# Designing a minibinder for tRNA 2-thiouridine synthesizing protein E

The target is tRNA 2-thiouridine synthesizing protein E from Paucidesulfovibrio.

Target sequence: MATVEFNGKSFEVDEDGFLQSFDGWNPDWVEYVKEQEGIAEITDDHQKVIEFLQDYYKKNGIAPMVRILSKVTGFKLKQIYELFPSGPGKGACKMAGLPKPTGCV

Starting binder, the first template: GLDWEEAVYELIGTPEELENIKNELLKMPEKDMKEELKDMEEFLREARKNPKYRRMLRDMKEMYRQFKKYFRFYKRLKKLLKKNQ

A model of the two together, with the target as the first chain:
């Protein structure tokens, strides 16, 4: 529905601000979402979550359940909210360029 | 009472997603799922006391409710599988 301009690049987003397609993702999207979320810095812990989410999505065609994310990364839900203030779905999955979750808890 | 198929369908949108989730659920020990639920409850208690987290409370309560429905489904699935052995 809309286009976001950031750092000289354009991103097509849905009404909730998620990328329309994962194919439109690049590292500048991470910086854009970081600023929208008020995150001061993208740390190694953030990258670990993002990379797992993307790898899982590429292999399975869906976002992982939050419990799977938590078990594989070792981050409890509290730690995920500390990394991503809007949570695993609206925060982490959005930053990773995954579609809006329908089957995640 | 929520039907287990309906609960799964509300959590999982497609038959393929459902099958993938069922396989992952069957590998998960109930102890791990109980620990996750306990961690959510502890975080909710902290979030009510700490202004830093108060804006997250609504979303956390919703996720907690969905996880409890999901855990009920998981327990029912395990019982069905035991009876079919």

Every structure and every effect on binding described here comes from computation rather than experiment.

## Trial 1

What do E46S in binder helix 3 and Y70S in helix 4 do together?

Result: The variant is a poorer predicted binder, so the template stays. E46 forms a salt bridge with target K78, and Y70 rests against target M65 and V105. Serine is probably too short for either job, but the variant cannot be placed reliably, and neither replacement is tested alone.

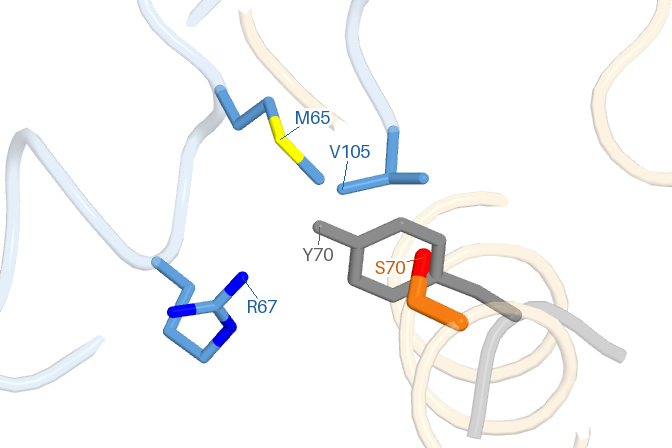
Y70S, overlaid on the template's pose near target M65, R67 and V105, with the old side chain gray, the new orange and target residues blue. Throughout, dashed lines are the polar contacts of just the one model drawn; a bond that most other predictions lack is treated as absent in the text.

## Trial 2

How does the binder fare with I21L in helix 2 and M33K in helix 3?

Result: The modelled interface deteriorates, and both are dropped. I21 touches target M65, while M33 has no steady partner. Altered branching or the added charge could disturb packing, but no dependable pose emerges to tell which.

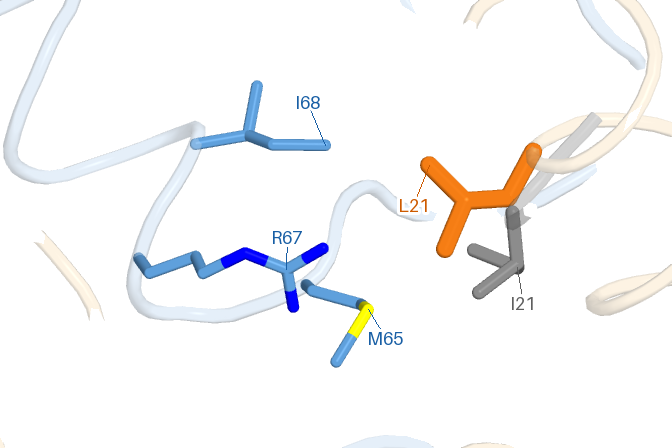
I21L beside target M65, R67 and I68.

## Trial 3

Does L25I in binder helix 2 matter?

Result: Predicted binding is essentially unchanged, and the template keeps L25. Neither isomer contacts the target steadily, which may explain the indifference.

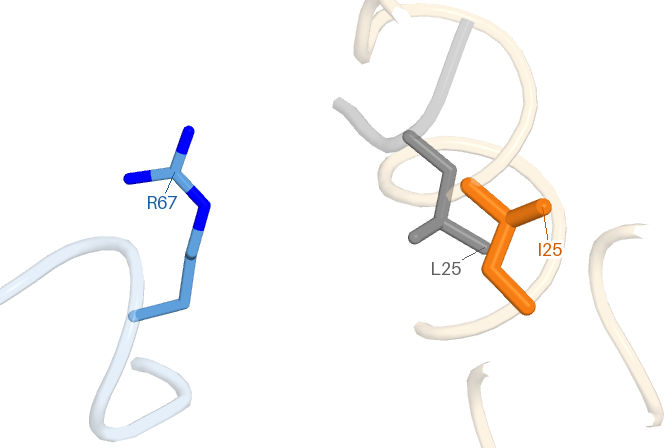
L25I with target R67.

## Trial 4

What follows from I12M in binder helix 1?

Result: The modelled interface improves, making this the template. I12 grazes target G103, and M12 only grazes target T102. Elsewhere, binder L25 gains packing against target M65, while binder D32 and E36 gain hydrogen bonds to target R67 and S70, respectively. Flexible methionine may act indirectly, letting the helices settle differently.

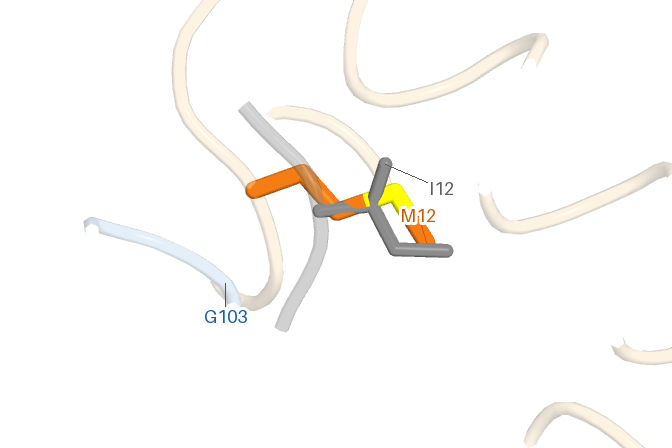
I12M beside target G103.

## Trial 5

What happens with F43Y in binder helix 3 plus M56T, M63Y and F67Q in helix 4?

Result: This is a far poorer predicted binder and is discarded. In the template, F43, M56 and M63 surround target Y81, M63 also reaches target V66, L77, P88 and V105, and F67 brushes target R67. Adding polar groups plausibly disrupts this largely hydrophobic cluster, though the variant has no trustworthy pose to inspect.

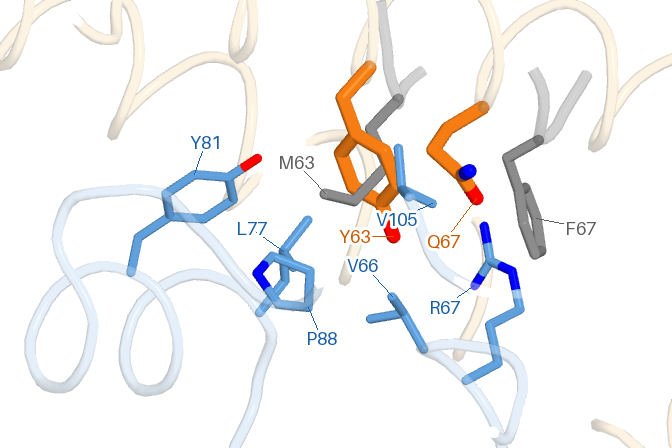
M63Y and F67Q among target V66, R67, L77, Y81, P88 and V105.

## Trial 6

What does the charge reversal E17K in binder helix 2 do?

Result: The modelled interface holds about level, and E17 stays. Glutamate touches target I62 and hydrogen-bonds to target T102, whereas lysine lies against target G61. Binder N20, E24 and D39 also lose contacts, so the contacts alone do not explain the tolerance.

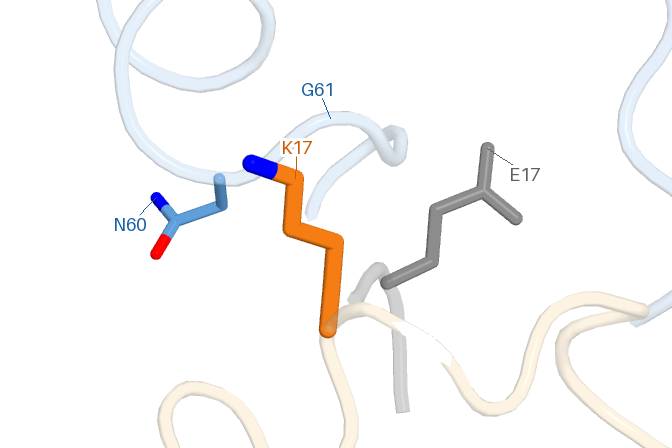
E17K near target N60 and G61, with the old binder overlaid on the new pose.

## Trial 7

What does the binder replacement F43Y do alone?

Result: The modelled interface deteriorates sharply, so F43 is retained. Its ring lies against target K78 and Y81, and with tyrosine no reliable complex is predicted. The extra hydroxyl may lack room or a hydrogen-bond partner. This replacement could account for trial 5, without clearing the other three.

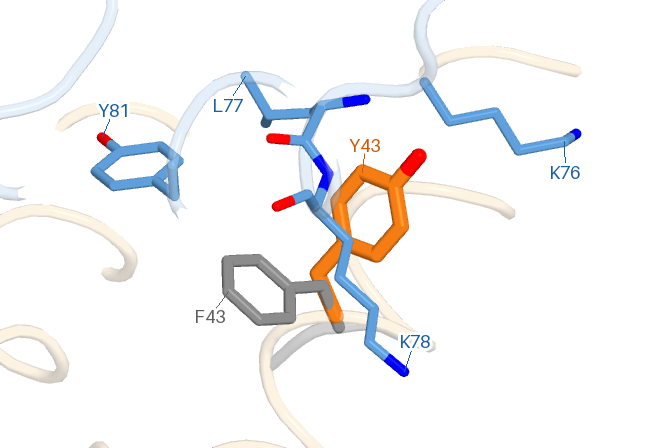
F43Y, overlaid on the template's pose beside target K76, L77, K78 and Y81.

## Trial 8

How does E36T in binder helix 3 turn out?

Result: It gives a better predicted binder, which becomes the template. Threonine keeps the packing against target R67 but gives up the hydrogen bond to target S70, and binder E24, D32 and D39 each lose a contact. These losses do not explain the gain; perhaps a compact, neutral side chain fits more easily here.

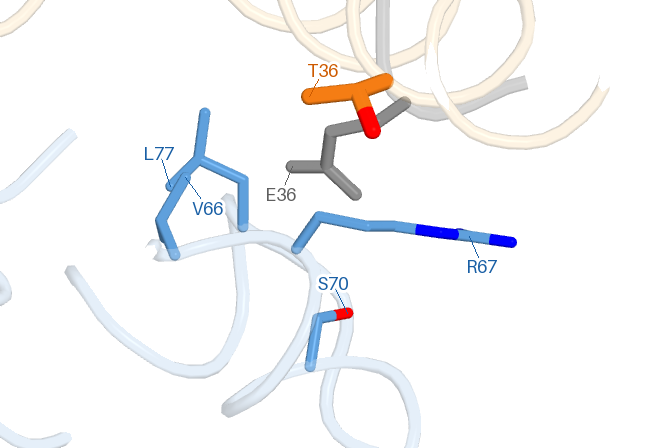
E36T with target V66, R67, S70 and L77.

## Trial 9

What comes of T36D in binder helix 3 with R55V in helix 4?

Result: The pair makes a much poorer predicted binder and is dropped. D36 forms a salt bridge with target R67, but binder D32 stops packing on that arginine, and V55 loses R55's light contact with target E37 and P85. Either replacement could be responsible. A new salt bridge does not guarantee a predicted gain.

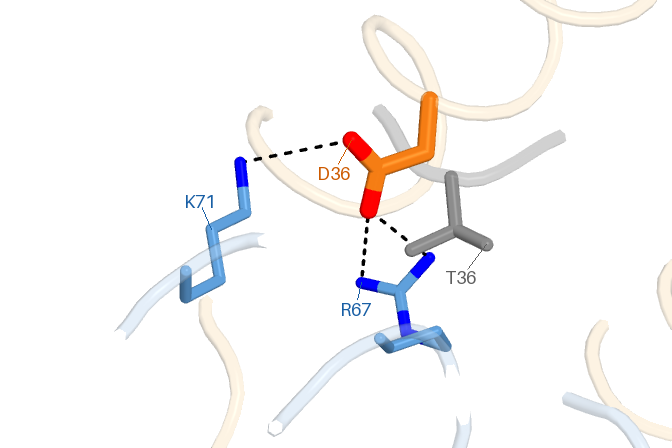
T36D beside target R67 and K71.

## Trial 10

What is the effect of F67K in binder helix 4?

Result: The modelled interface deteriorates greatly, and the template stands. Lysine trades packing against target M65 for a hydrogen bond to the backbone of target V105, while binder D32 and T36 lose their packing on target R67. A charged group probably substitutes poorly for a ring on this nonpolar patch.

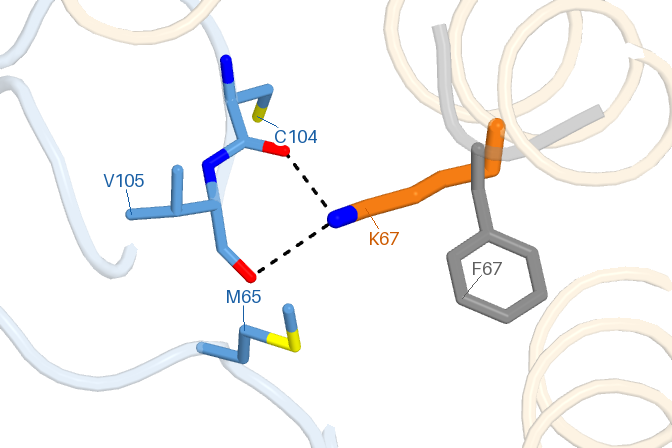
F67K with target M65, C104 and V105.

## Trial 11

What happens when E24Q removes a charge from binder helix 2?

Result: A better predicted binder emerges and takes over as template. Glutamine keeps the hydrogen bond to target Y56, adds one to the backbone of target M65, and packs against target M65 and I68. Its amide can donate a hydrogen bond, which a carboxylate cannot, and this likely underlies the gain.

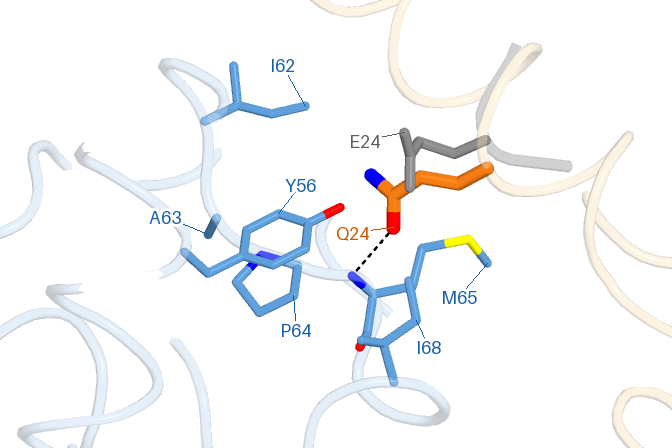
E24Q among target Y56, I62, A63, P64, M65 and I68.

## Trial 12

How do Y53D in a binder loop and M56I in helix 4 fare?

Result: The modelled interface deteriorates severely, and neither is kept. Y53 packs against target K78 and E82 and hydrogen-bonds to the latter; aspartate loses all this and may be repelled by that glutamate. I56 still touches target Y81 but lacks methionine's contact with target P85. Their shares of the loss are unknown.

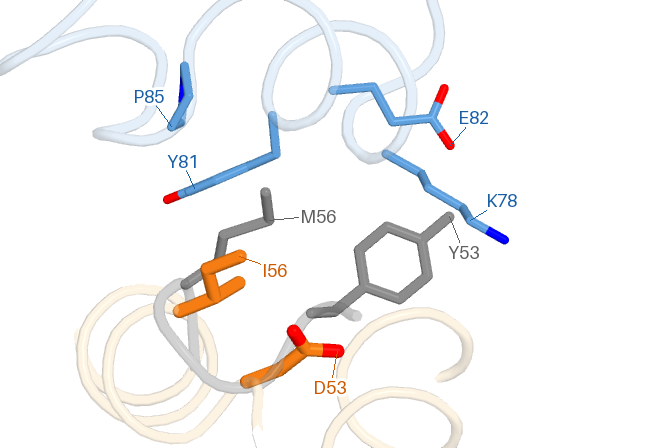
M56I and Y53D beside target K78, Y81, E82 and P85.

## Trial 13

What if the binder takes Q24R, D32H and M56K, in helices 2, 3 and 4, plus K52E in a loop?

Result: It is a far poorer predicted binder, leaving the template in place. No convincing pose is found. At stake are Q24's hydrogen bonds, D32's salt bridges to target R67 and K71, and M56's packing on target Y81 and P85. K52E also puts an acid near target E82. Any of these could contribute.

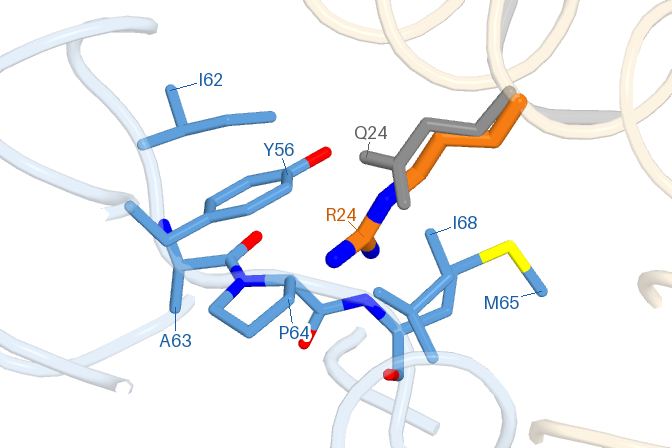
Q24R, overlaid on the template's pose near target Y56, A63, M65 and I68.

## Trial 14

What do D59N and M60L do in binder helix 4?

Result: The modelled interface improves, and both enter the template. D59 hydrogen-bonds to target Y81, whereas N59 bonds to the backbone of target S86. L60 preserves methionine's packing on target Y81. Binder Q24 and R55 gain bonds to the target backbone at A63 and E37, though binder Y70 loses one at G103. The rearranged bonding may help, but neither replacement is isolated.

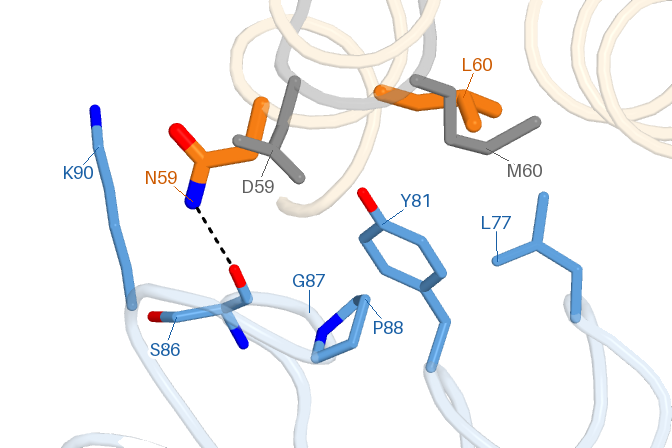
D59N and M60L with target L77, Y81, S86, P88 and K90.

## Trial 15

Does R76N in binder helix 4 make a difference?

Result: The variant is about as good a predicted binder, and R76 remains. Neither side chain steadily contacts the target, consistent with a position outside the interface.

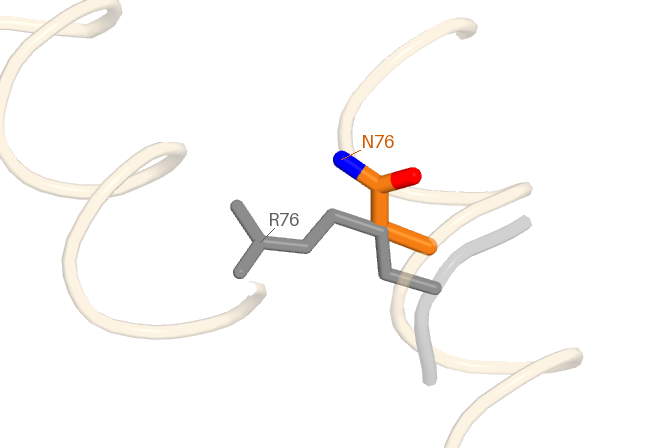
R76N, with no target residue close enough to draw.

## Trial 16

How does T36V in binder helix 3 compare?

Result: Valine makes a poorer predicted binder, so T36 stays. Threonine only brushes target V66 and R67 in this template. Valine packs against that arginine, but binder D32 and F67 lose packing on target K71 and M65, respectively. The two side chains are similar in size, suggesting that the hydroxyl matters.

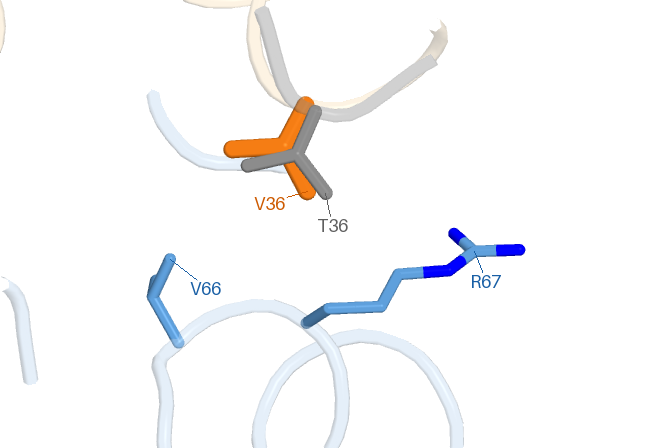
T36V beside target V66 and R67.

## Trial 17

What follows from L11D in binder helix 1, E17N in helix 2, and L37Q and D39E in helix 3?

Result: The modelled interface improves, and all four are kept. D39 only skims target R67, whereas the longer E39 packs on target L77 and hydrogen-bonds to its backbone. Position 17 shifts from target T102 to P101, which binder M12 now packs against and D11 grazes. Position 37 still has no steady contact. Glutamate's reach may help, but the credit cannot be divided.

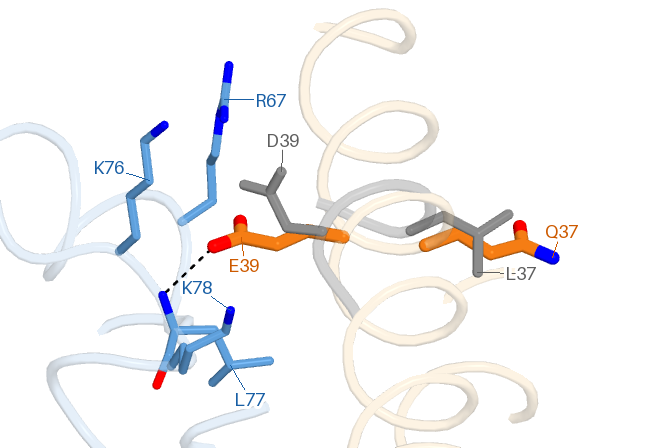
D39E and L37Q with target R67, K76, L77 and K78.

## What this target wants

The best design comes from trial 17 and is a far better predicted binder than the start. It carries L11D, I12M, E17N, E24Q, E36T, L37Q, D39E, D59N and M60L.

Final sequence: GLDWEEAVYEDMGTPENLENIKNQLLKMPEKDMKETQKEMEEFLREARKNPKYRRMLRNLKEMYRQFKKYFRFYKRLKKLLKKNQ

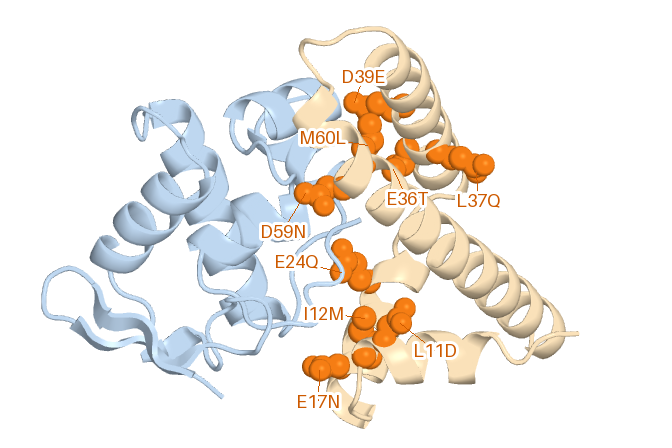
The final complex, with the target pale blue, the binder pale orange and side chains that differ from the start as orange spheres.

The predictions favor a nonpolar core: binder F43, M56, L60 and M63 around target Y81, with binder F67 and Y70 covering the patch formed by target M65 and V105. Around it, binder D32 and E46 supply acids for target R67, K71 and K78, and binder Y53 meets target E82, although these positions are only changed in combination.

Single replacements support methionine at binder position 12, threonine at 36, and glutamine at 24, where it bonds to the target backbone. Binder N59 and E39 also reach that backbone, on less direct evidence of benefit.

The predictions disfavor tyrosine at binder position 43, lysine at 67 and valine at 36, along with combinations that strip away aromatic contacts or put polar groups into the core.